Engineer: The target is tetracenomycin polyketide synthesis protein TcmI from Thermomonosporaceae: MSRTLIVAKMDRDNADEVKRIFAESDNSELPHLLGVRERRLYRFHDLYFHSIESDESLAAPLAEVRENPLWIDINSRLSGLISAYDPQTWRSPRDAMAEEFYLWRPSR

The starting minibinder is: SRLERLKEELRELLDELLDGFRAAKRRIAEAGGGGASARDVEAAREIDELMEDLLFKHYPPVPGPPSEDPEEVERDVERAREVLRKYA

Computed backbone of the complex, before any changes:
């Protein structure tokens, strides 16, 4: 089980369209191909948070689907609706991934 | 162009990395938990980590520009070649 948190900018008025895009994509085979078990999207002012729970690391599934039309389509449709969190420090899309620096769970 | 040639080479190397990852995972599964080689376990982990880094840079899973820096792409090509040689 793996968890990914993506942070980006989104005009808050874009949330309904972004939701619709993911709802359509999540009705396709794409979440199955990627091993996504849960997706949560959060809006806070002009910030966008995307939490993904998946069966395993997304690296291999993403490598397999990187030229898949479903994958290309959703990335294309999200373009212009979601953007870099901080353009001045943006070196790569990996800079959108939050680092987990603390995890607590009850032992019992 | 140099950049386009380097990107095509990286594309091919990512396919090889994926093949190497899947082969290591198959050998681990075939050996069962107690019989898996340390080399195969390390290969799966190292290749997975490298693929993640390369995909986020060059095939971004979020809206944002892929790397357009030829020097960065060239360094990543060399990283991929090194890992593939290590686990050949």
């Amino acid at each position: 089980m793996s968890r990914t948190l993506i942070v980006a900018k989104m005009d808050r008025d874009n949330a309904d369209e972004v939701k619709r895009i993911f709802a359509e994509s999540d009705n396709s085979e794409l979440p199955h191909l990627l091993g996504v078990r849960e997706r949560r999207l959060y809006r806070f002012h002009d910030l966008y948070f995307h939490s993904i729970e998946s069966d395993e690391s997304l690296a291999a599934p993403l490598a397999e689907v990187r030229e898949n039309p479903l994958w290309i389509d959703i990335n294309s449709r999200l373009s212009g609706l979601i953007s870099a969190y901080d353009p001045q420090t943006w070196r790569s899309p990996r800079d959108a991934m939050a680092e987990e620096f603390y995890l607590w769970r009850p032992s019992r | 162009s140099r950049l386009e040639r380097l990107k095509e080479e990286l594309r091919e190397l990512l396919d090889e990395l994926l093949d190497g990852f899947r082969a290591a995972k198959r050998r681990i599964a075939e050996a069962g938990g107690g019989g898996a080689s340390a080399r195969d376990v390390e290969a799966a982990r190292e290749i997975d980590e490298l693929m993640e880094d390369l995909l986020f840079k060059h095939y971004p899973p979020v809206p944002g520009p892929p790397s357009e820096d030829p020097e960065e792409v060239e360094r990543d090509v060399e990283r991929a070649r090194e890992v593939l040689r290590k686990y050949a």

Analyst: All structures and binding effects described here are computed predictions, not laboratory measurements.

Engineer: What happens with L18->M and D48->E in the binder?

Analyst: The pair is predicted to destabilize the complex severely. In the starting design, L18 on helix 1 rests against the target's A60, A63 and E64, while D48 on helix 2 hydrogen-bonds to target S57. Both replacements are longer and more flexible, but no reliable pose emerges to show what they do.

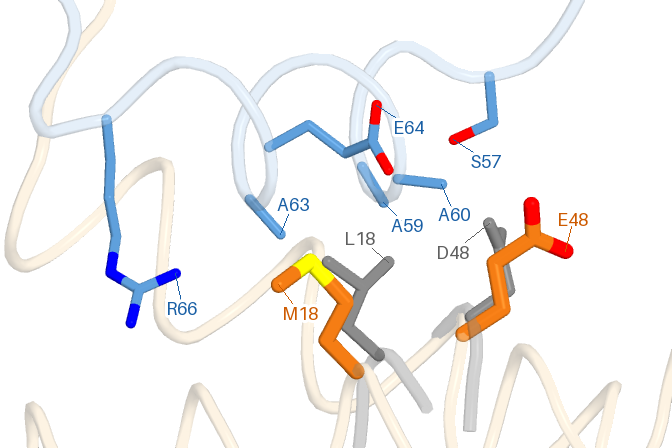
L18->M and D48->E near target S57, A60, A63 and E64, with old side chains gray, new ones orange and target residues blue. Throughout, dashed lines are the polar contacts of just the one model drawn; the discussion ignores those that don't recur across predictions.

Engineer: And D15->Y with F56->L?

Analyst: A large predicted destabilization, with no dependable pose. Tyrosine cannot reproduce D15's salt bridge to target R66, and leucine lacks the ring that F56 lays against target R94 and M97. Either loss could matter.

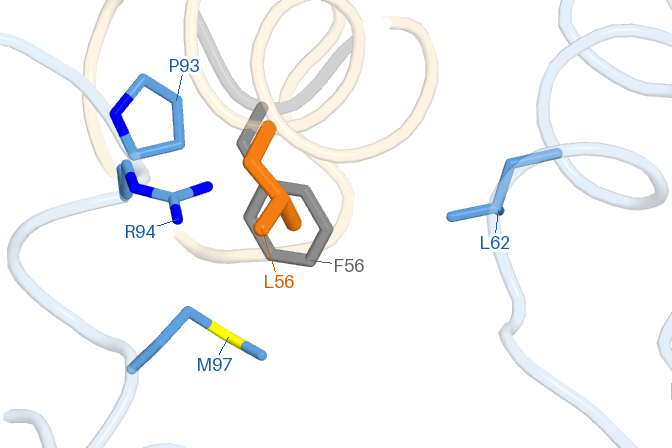
F56->L beside target R94 and M97.

Engineer: How about R11->K and L18->W?

Analyst: These are predicted to destabilize the complex greatly, and the binder's placement becomes uncertain. R11 forms a salt bridge with target E67 and a backbone hydrogen bond with target R66. Lysine keeps the charge, though with less reach, while tryptophan may be too bulky for leucine's spot.

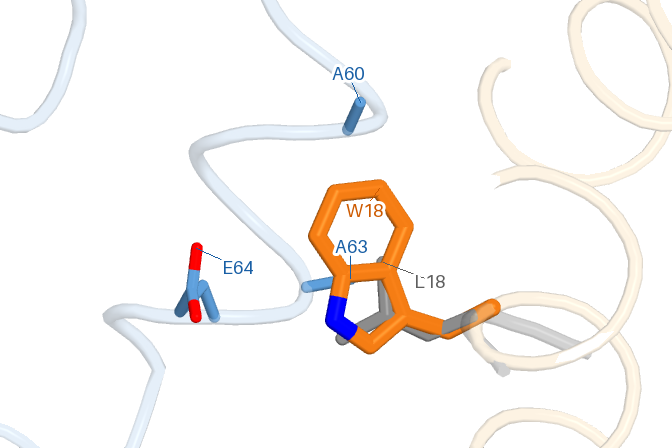
L18->W beside target A60, A63 and E64.

Engineer: What about L18->K with V62->L?

Analyst: This variant is predicted to destabilize the complex. Lysine brings charge to a largely nonpolar contact, and leucine enlarges a binder loop residue that touches target I6 and A96. Without a trustworthy pose, both explanations are tentative.

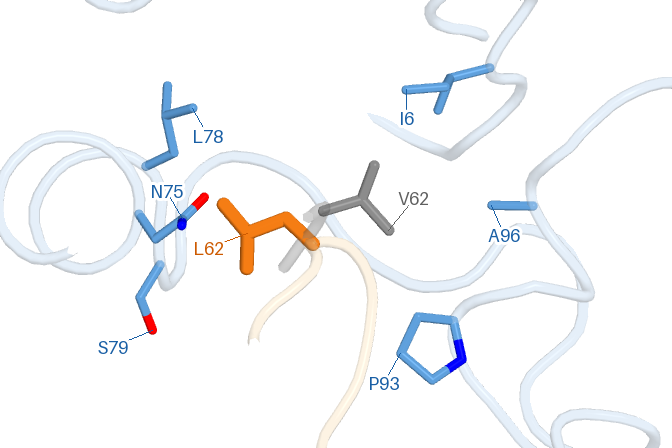
V62->L near target I6 and A96.

Engineer: Suppose we take R22->E and D48->S?

Analyst: Predicted stability falls sharply. R22 pairs with target E64, so glutamate could turn attraction into repulsion, and serine may not reach target S57 as D48 does. The model settles on no convincing arrangement.

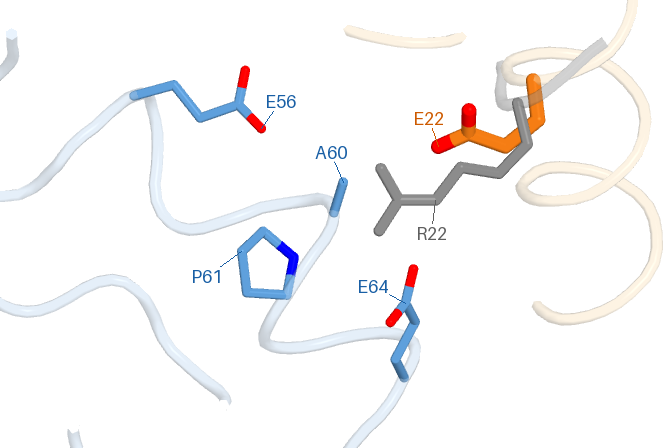
R22->E near target A60 and E64.

Engineer: And F21->L with D48->N?

Analyst: Together they are predicted to destabilize the complex. Leucine offers target A60 less surface than F21 does, and asparagine, being neutral, may accept a hydrogen bond from target S57 more weakly. The pose is too uncertain to check either idea.

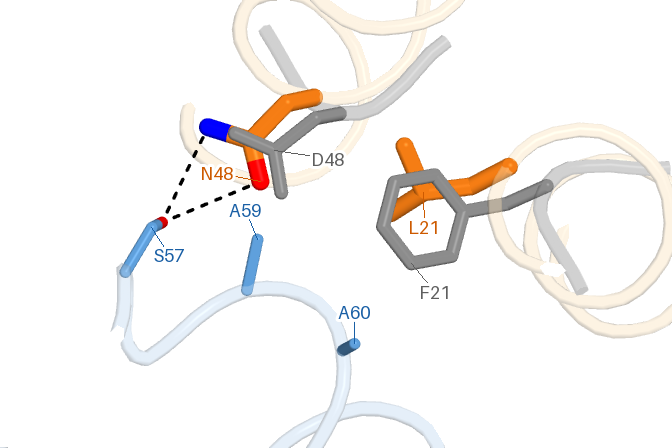
D48->N and F21->L beside target S57, A59 and A60.

Engineer: What do R22->Y, F56->W and V62->A do?

Analyst: They are predicted to stabilize the complex, and this variant becomes the running best. Y22 trades the salt bridge with target E64 for a hydrogen bond and packs against target A60 and E64. W56 keeps target R94 and M97, and its larger ring also reaches T4 and I6. A62 leaves target I6 and A96 for L78 and I82, making a backbone hydrogen bond with N75. The binder's E52 loses its salt bridge to target R94. The broader rings and resettled loop plausibly outweigh that, though no single swap can be credited.

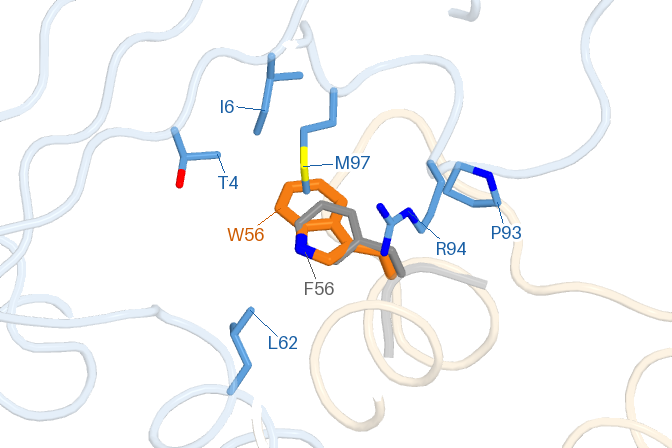
F56->W among target T4, I6, R94 and M97.

Engineer: From that design, what about R11->E and E52->F?

Analyst: Predicted stability is essentially unchanged, so neither swap is kept. E11 gains a salt bridge to target R66 but now faces the like charge of target E67, formerly R11's partner. F52 packs against target L58, A59 and M97, where E52 makes only glancing contact. Gains and losses may cancel.

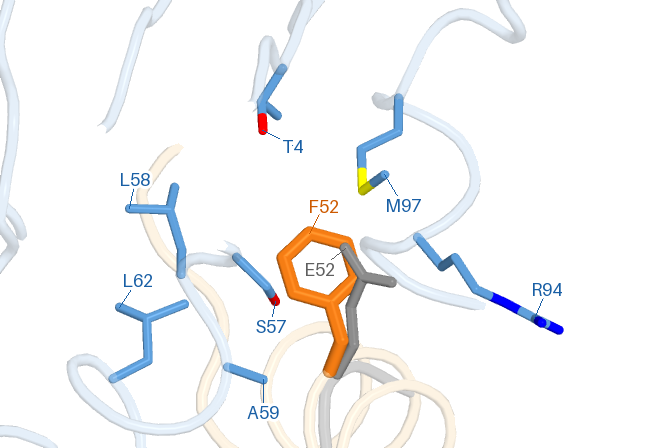
E52->F near target L58, A59 and M97.

Engineer: And L18->F with K57->R?

Analyst: The model predicts strong destabilization and gives no reliable pose. K57 only grazes target S92 and P93, whereas L18 sits against the target's helix. Every variant replacing L18 has fared worse, suggesting that leucine's shape suits the site, although another swap always accompanies it.

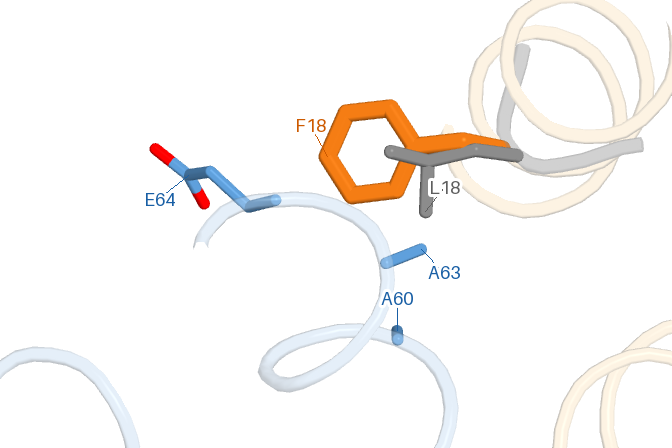
L18->F beside target A60, A63 and E64.

Engineer: What about Y22->R, W56->F and P65->L?

Analyst: This combination is predicted to destabilize the complex heavily, and the binder docks differently. The restored R22 finds no lasting partner, and F56 touches target A59 and M97 but loses T4, I6 and R94. In the loop, L65 packs against target I6, W90, P93 and A96, far more than proline does. That apparently cannot make up for the changes elsewhere.

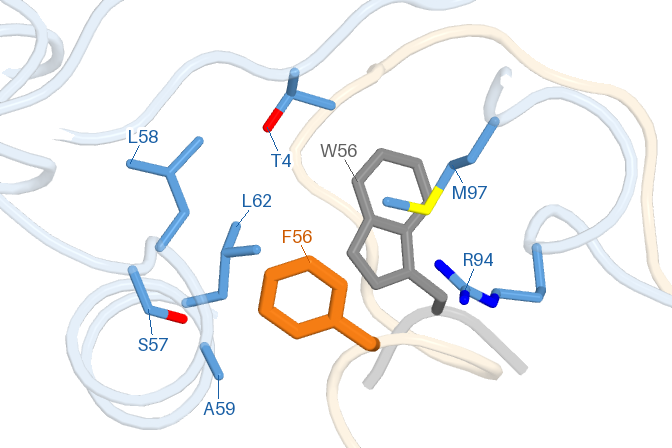
W56->F near target T4, A59, R94 and M97.

Engineer: How do D53->Q and L55->F fare?

Analyst: They are predicted to destabilize the complex substantially. Neutral Q53 gives up the salt bridge to target R94. F55 retains target L62, A63 and R66 but exchanges A59 for W71, while the binder's A62 loses target I82. The missing charge pair could be responsible, as could the bulkier ring.

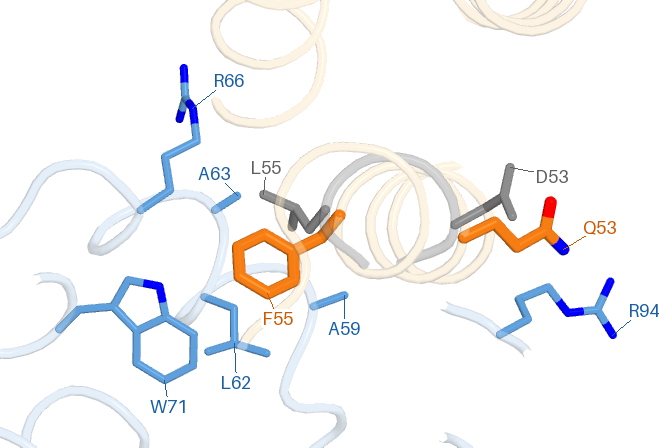
L55->F and D53->Q near target L62, A63, W71 and R94.

Engineer: And D15->R with L18->M?

Analyst: A steep drop in stability is predicted, and the binder has no well-defined placement. Arginine puts positive charge where D15 pairs with target R66, so repulsion is plausible. Methionine also replaces L18's branched shape against target A60, A63 and E64.

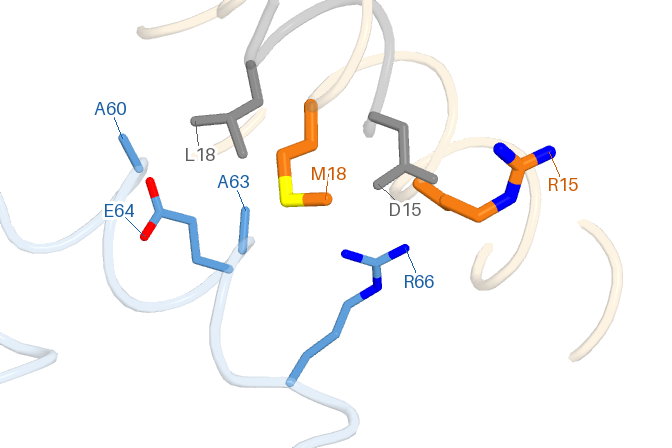
L18->M and D15->R beside target A60, A63, E64 and R66.

Engineer: What about R11->I, D53->E and A62->V?

Analyst: These swaps are predicted to destabilize the complex severely. Isoleucine cannot pair with target E67, glutamate lengthens the side chain facing target R94, and valine may disturb the loop's fit against target N75, L78 and I82. With no credible pose, these remain guesses.

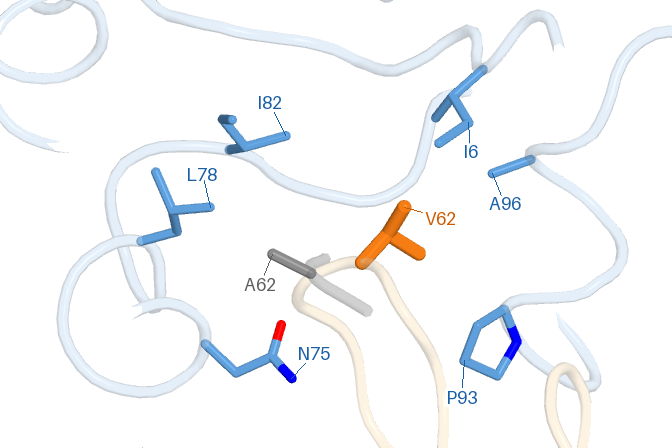
A62->V near target N75, L78 and I82.

Engineer: And Y59->L with G64->M, both in the binder's loop?

Analyst: The predicted destabilization is large. L59 still touches target R66, and M64 packs against target W90, P93 and A96, where glycine only brushes W90. However, the binder's L55, W56 and A62 lose target R66, T4 and I82, respectively. The loop may need glycine's flexibility or tyrosine's ring, but the contacts don't settle it.

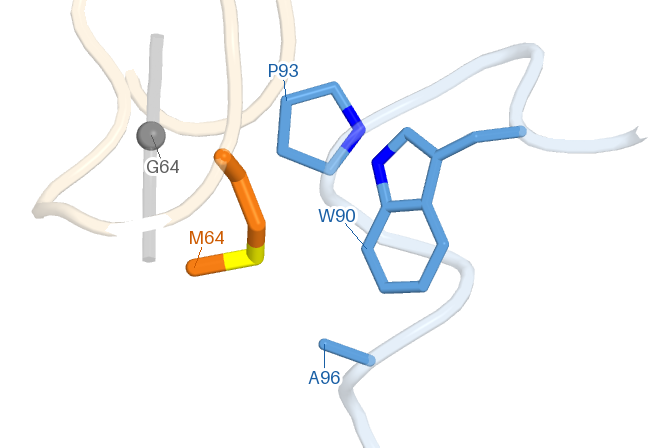
G64->M beside target W90, P93 and A96.

Engineer: What happens with P61->Y and E71->D?

Analyst: This variant is predicted to stabilize the complex and takes over as the running best. P61 touches only target W71, whereas Y61 also reaches I6 and P93, a nonpolar patch suited to an aromatic ring. The binder's W56 leaves target T4 and I6 but gains a backbone hydrogen bond with R94. Its K57 now rests on target R94, and its Y59 hydrogen-bonds to target R66. Binder position 71, on helix 3, makes no lasting contact either way, so tyrosine is the likelier cause, though the swaps aren't separated.

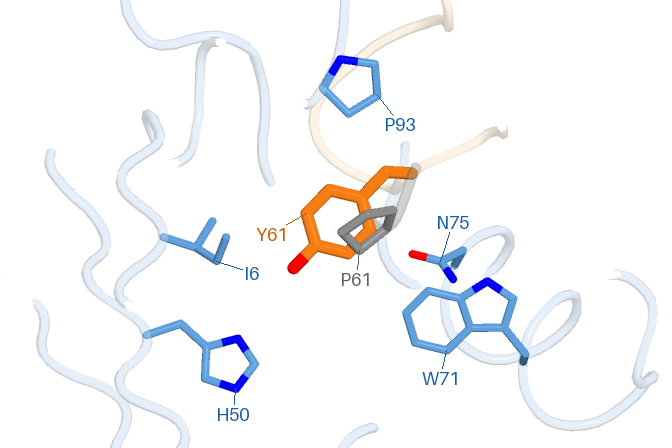
P61->Y among target I6, W71 and P93.

Engineer: Building on that, how about E52->D and S67->N?

Analyst: Further stabilization is predicted, and both swaps join the running best. E52 only skims target A59 and M97, but the shorter D52 forms a salt bridge with target R94, alongside the binder's D53. N67 hydrogen-bonds to the backbone of target R91, which serine hardly reaches. Both polar contacts could contribute.

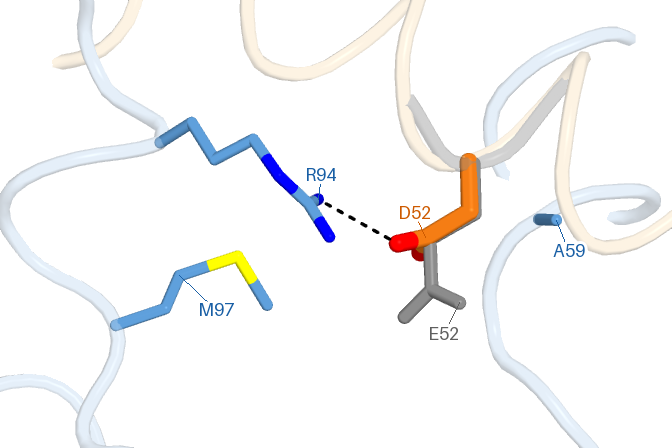
E52->D near target A59, R94 and M97.

Engineer: And A23->E, A31->S and A62->G?

Analyst: They are predicted to destabilize the complex. Binder positions 23 and 31 have no lasting target contact before or after. G62 loses alanine's packing against target N75, L78 and I82, along with the backbone hydrogen bond to N75. That suggests the methyl group helps seat the loop, although the other swaps could weaken helix 1.

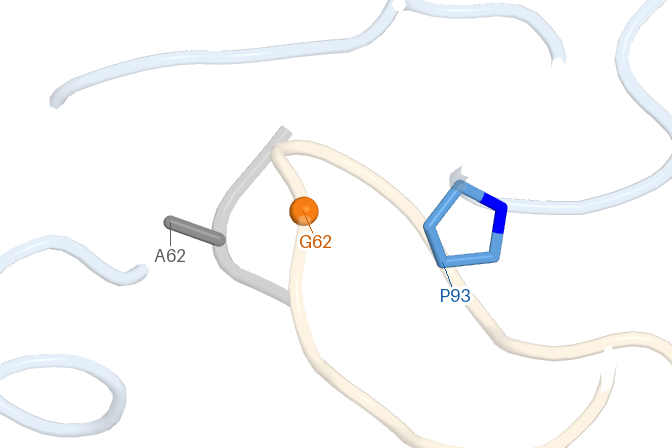
A62->G near target P93, with the old binder overlaid on the new pose.

Engineer: What about D48->S with A62->Q?

Analyst: The pair is predicted to destabilize the complex greatly. S48 loses the hydrogen bond to target S57. Q62 keeps alanine's contacts and adds target S79, but the binder's Y61 loses target I6, its L55 loses target A59, and its P63 loses a backbone hydrogen bond with target A84. The longer side chain may displace the loop, though the change at 48 could matter as much.

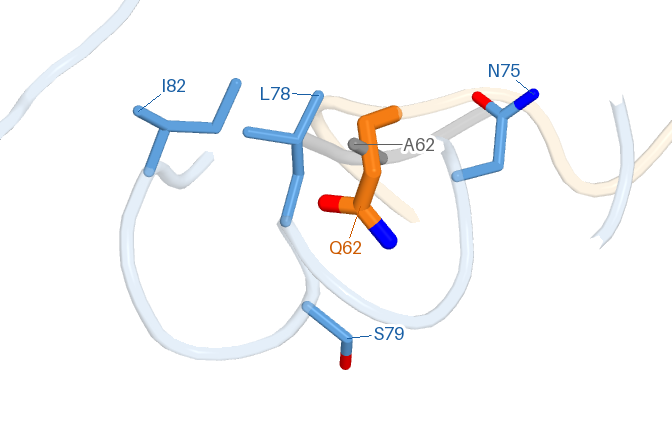
A62->Q among target N75, L78, S79 and I82.

Engineer: Which design is best overall?

Analyst: The one carrying R22->Y, E52->D, F56->W, P61->Y, V62->A, S67->N and E71->D. It has a confidently modelled interface and is predicted to form a far more stable complex than the starting design.

Its sequence is: SRLERLKEELRELLDELLDGFYAAKRRIAEAGGGGASARDVEAAREIDELMDDLLWKHYPYAPGPPNEDPDEVERDVERAREVLRKYA

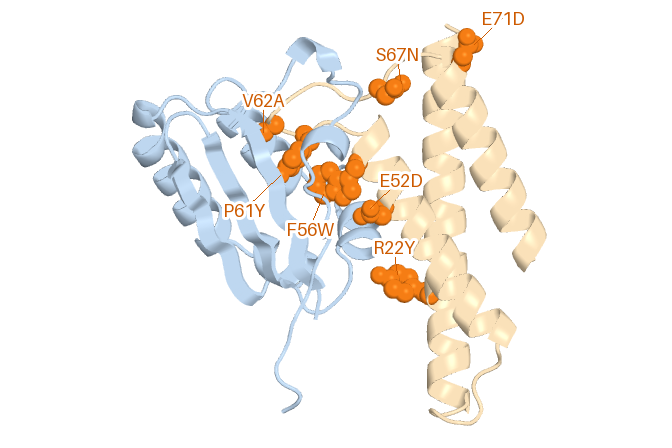
The final complex, with the target pale blue, the binder pale orange and side chains that differ from the start as orange spheres.

Engineer: So what does this target want from a binder?

Analyst: The predictions favor nonpolar cover for the target's helix around A59, A60 and A63, supplied by the binder's L18, F21, M51 and L55, with Y22 adding packing and a hydrogen bond to target E64. Around that, they favor matched polar partners: binder D15 for target R66, R11 for target E67, D48 for target S57, and short acidic D52 and D53 for target R94.

They also favor aromatics at binder 56, 59 and 61: tryptophan against target R94 and M97, tyrosine against R66, and tyrosine against I6, W71 and P93. The binder's loop does best with small A62 by target N75, L78 and I82, P63 bonded to the backbone of target A84, and N67 reaching the backbone of target R91.

The predictions discourage replacing the binder's L18 or D48, removing the charge at 15 or 53, and putting glycine or larger residues in place of A62. Extra packing at 64 or 65 does not rescue variants that lose contacts elsewhere. Since every variant combines swaps, each single-position preference remains an inference.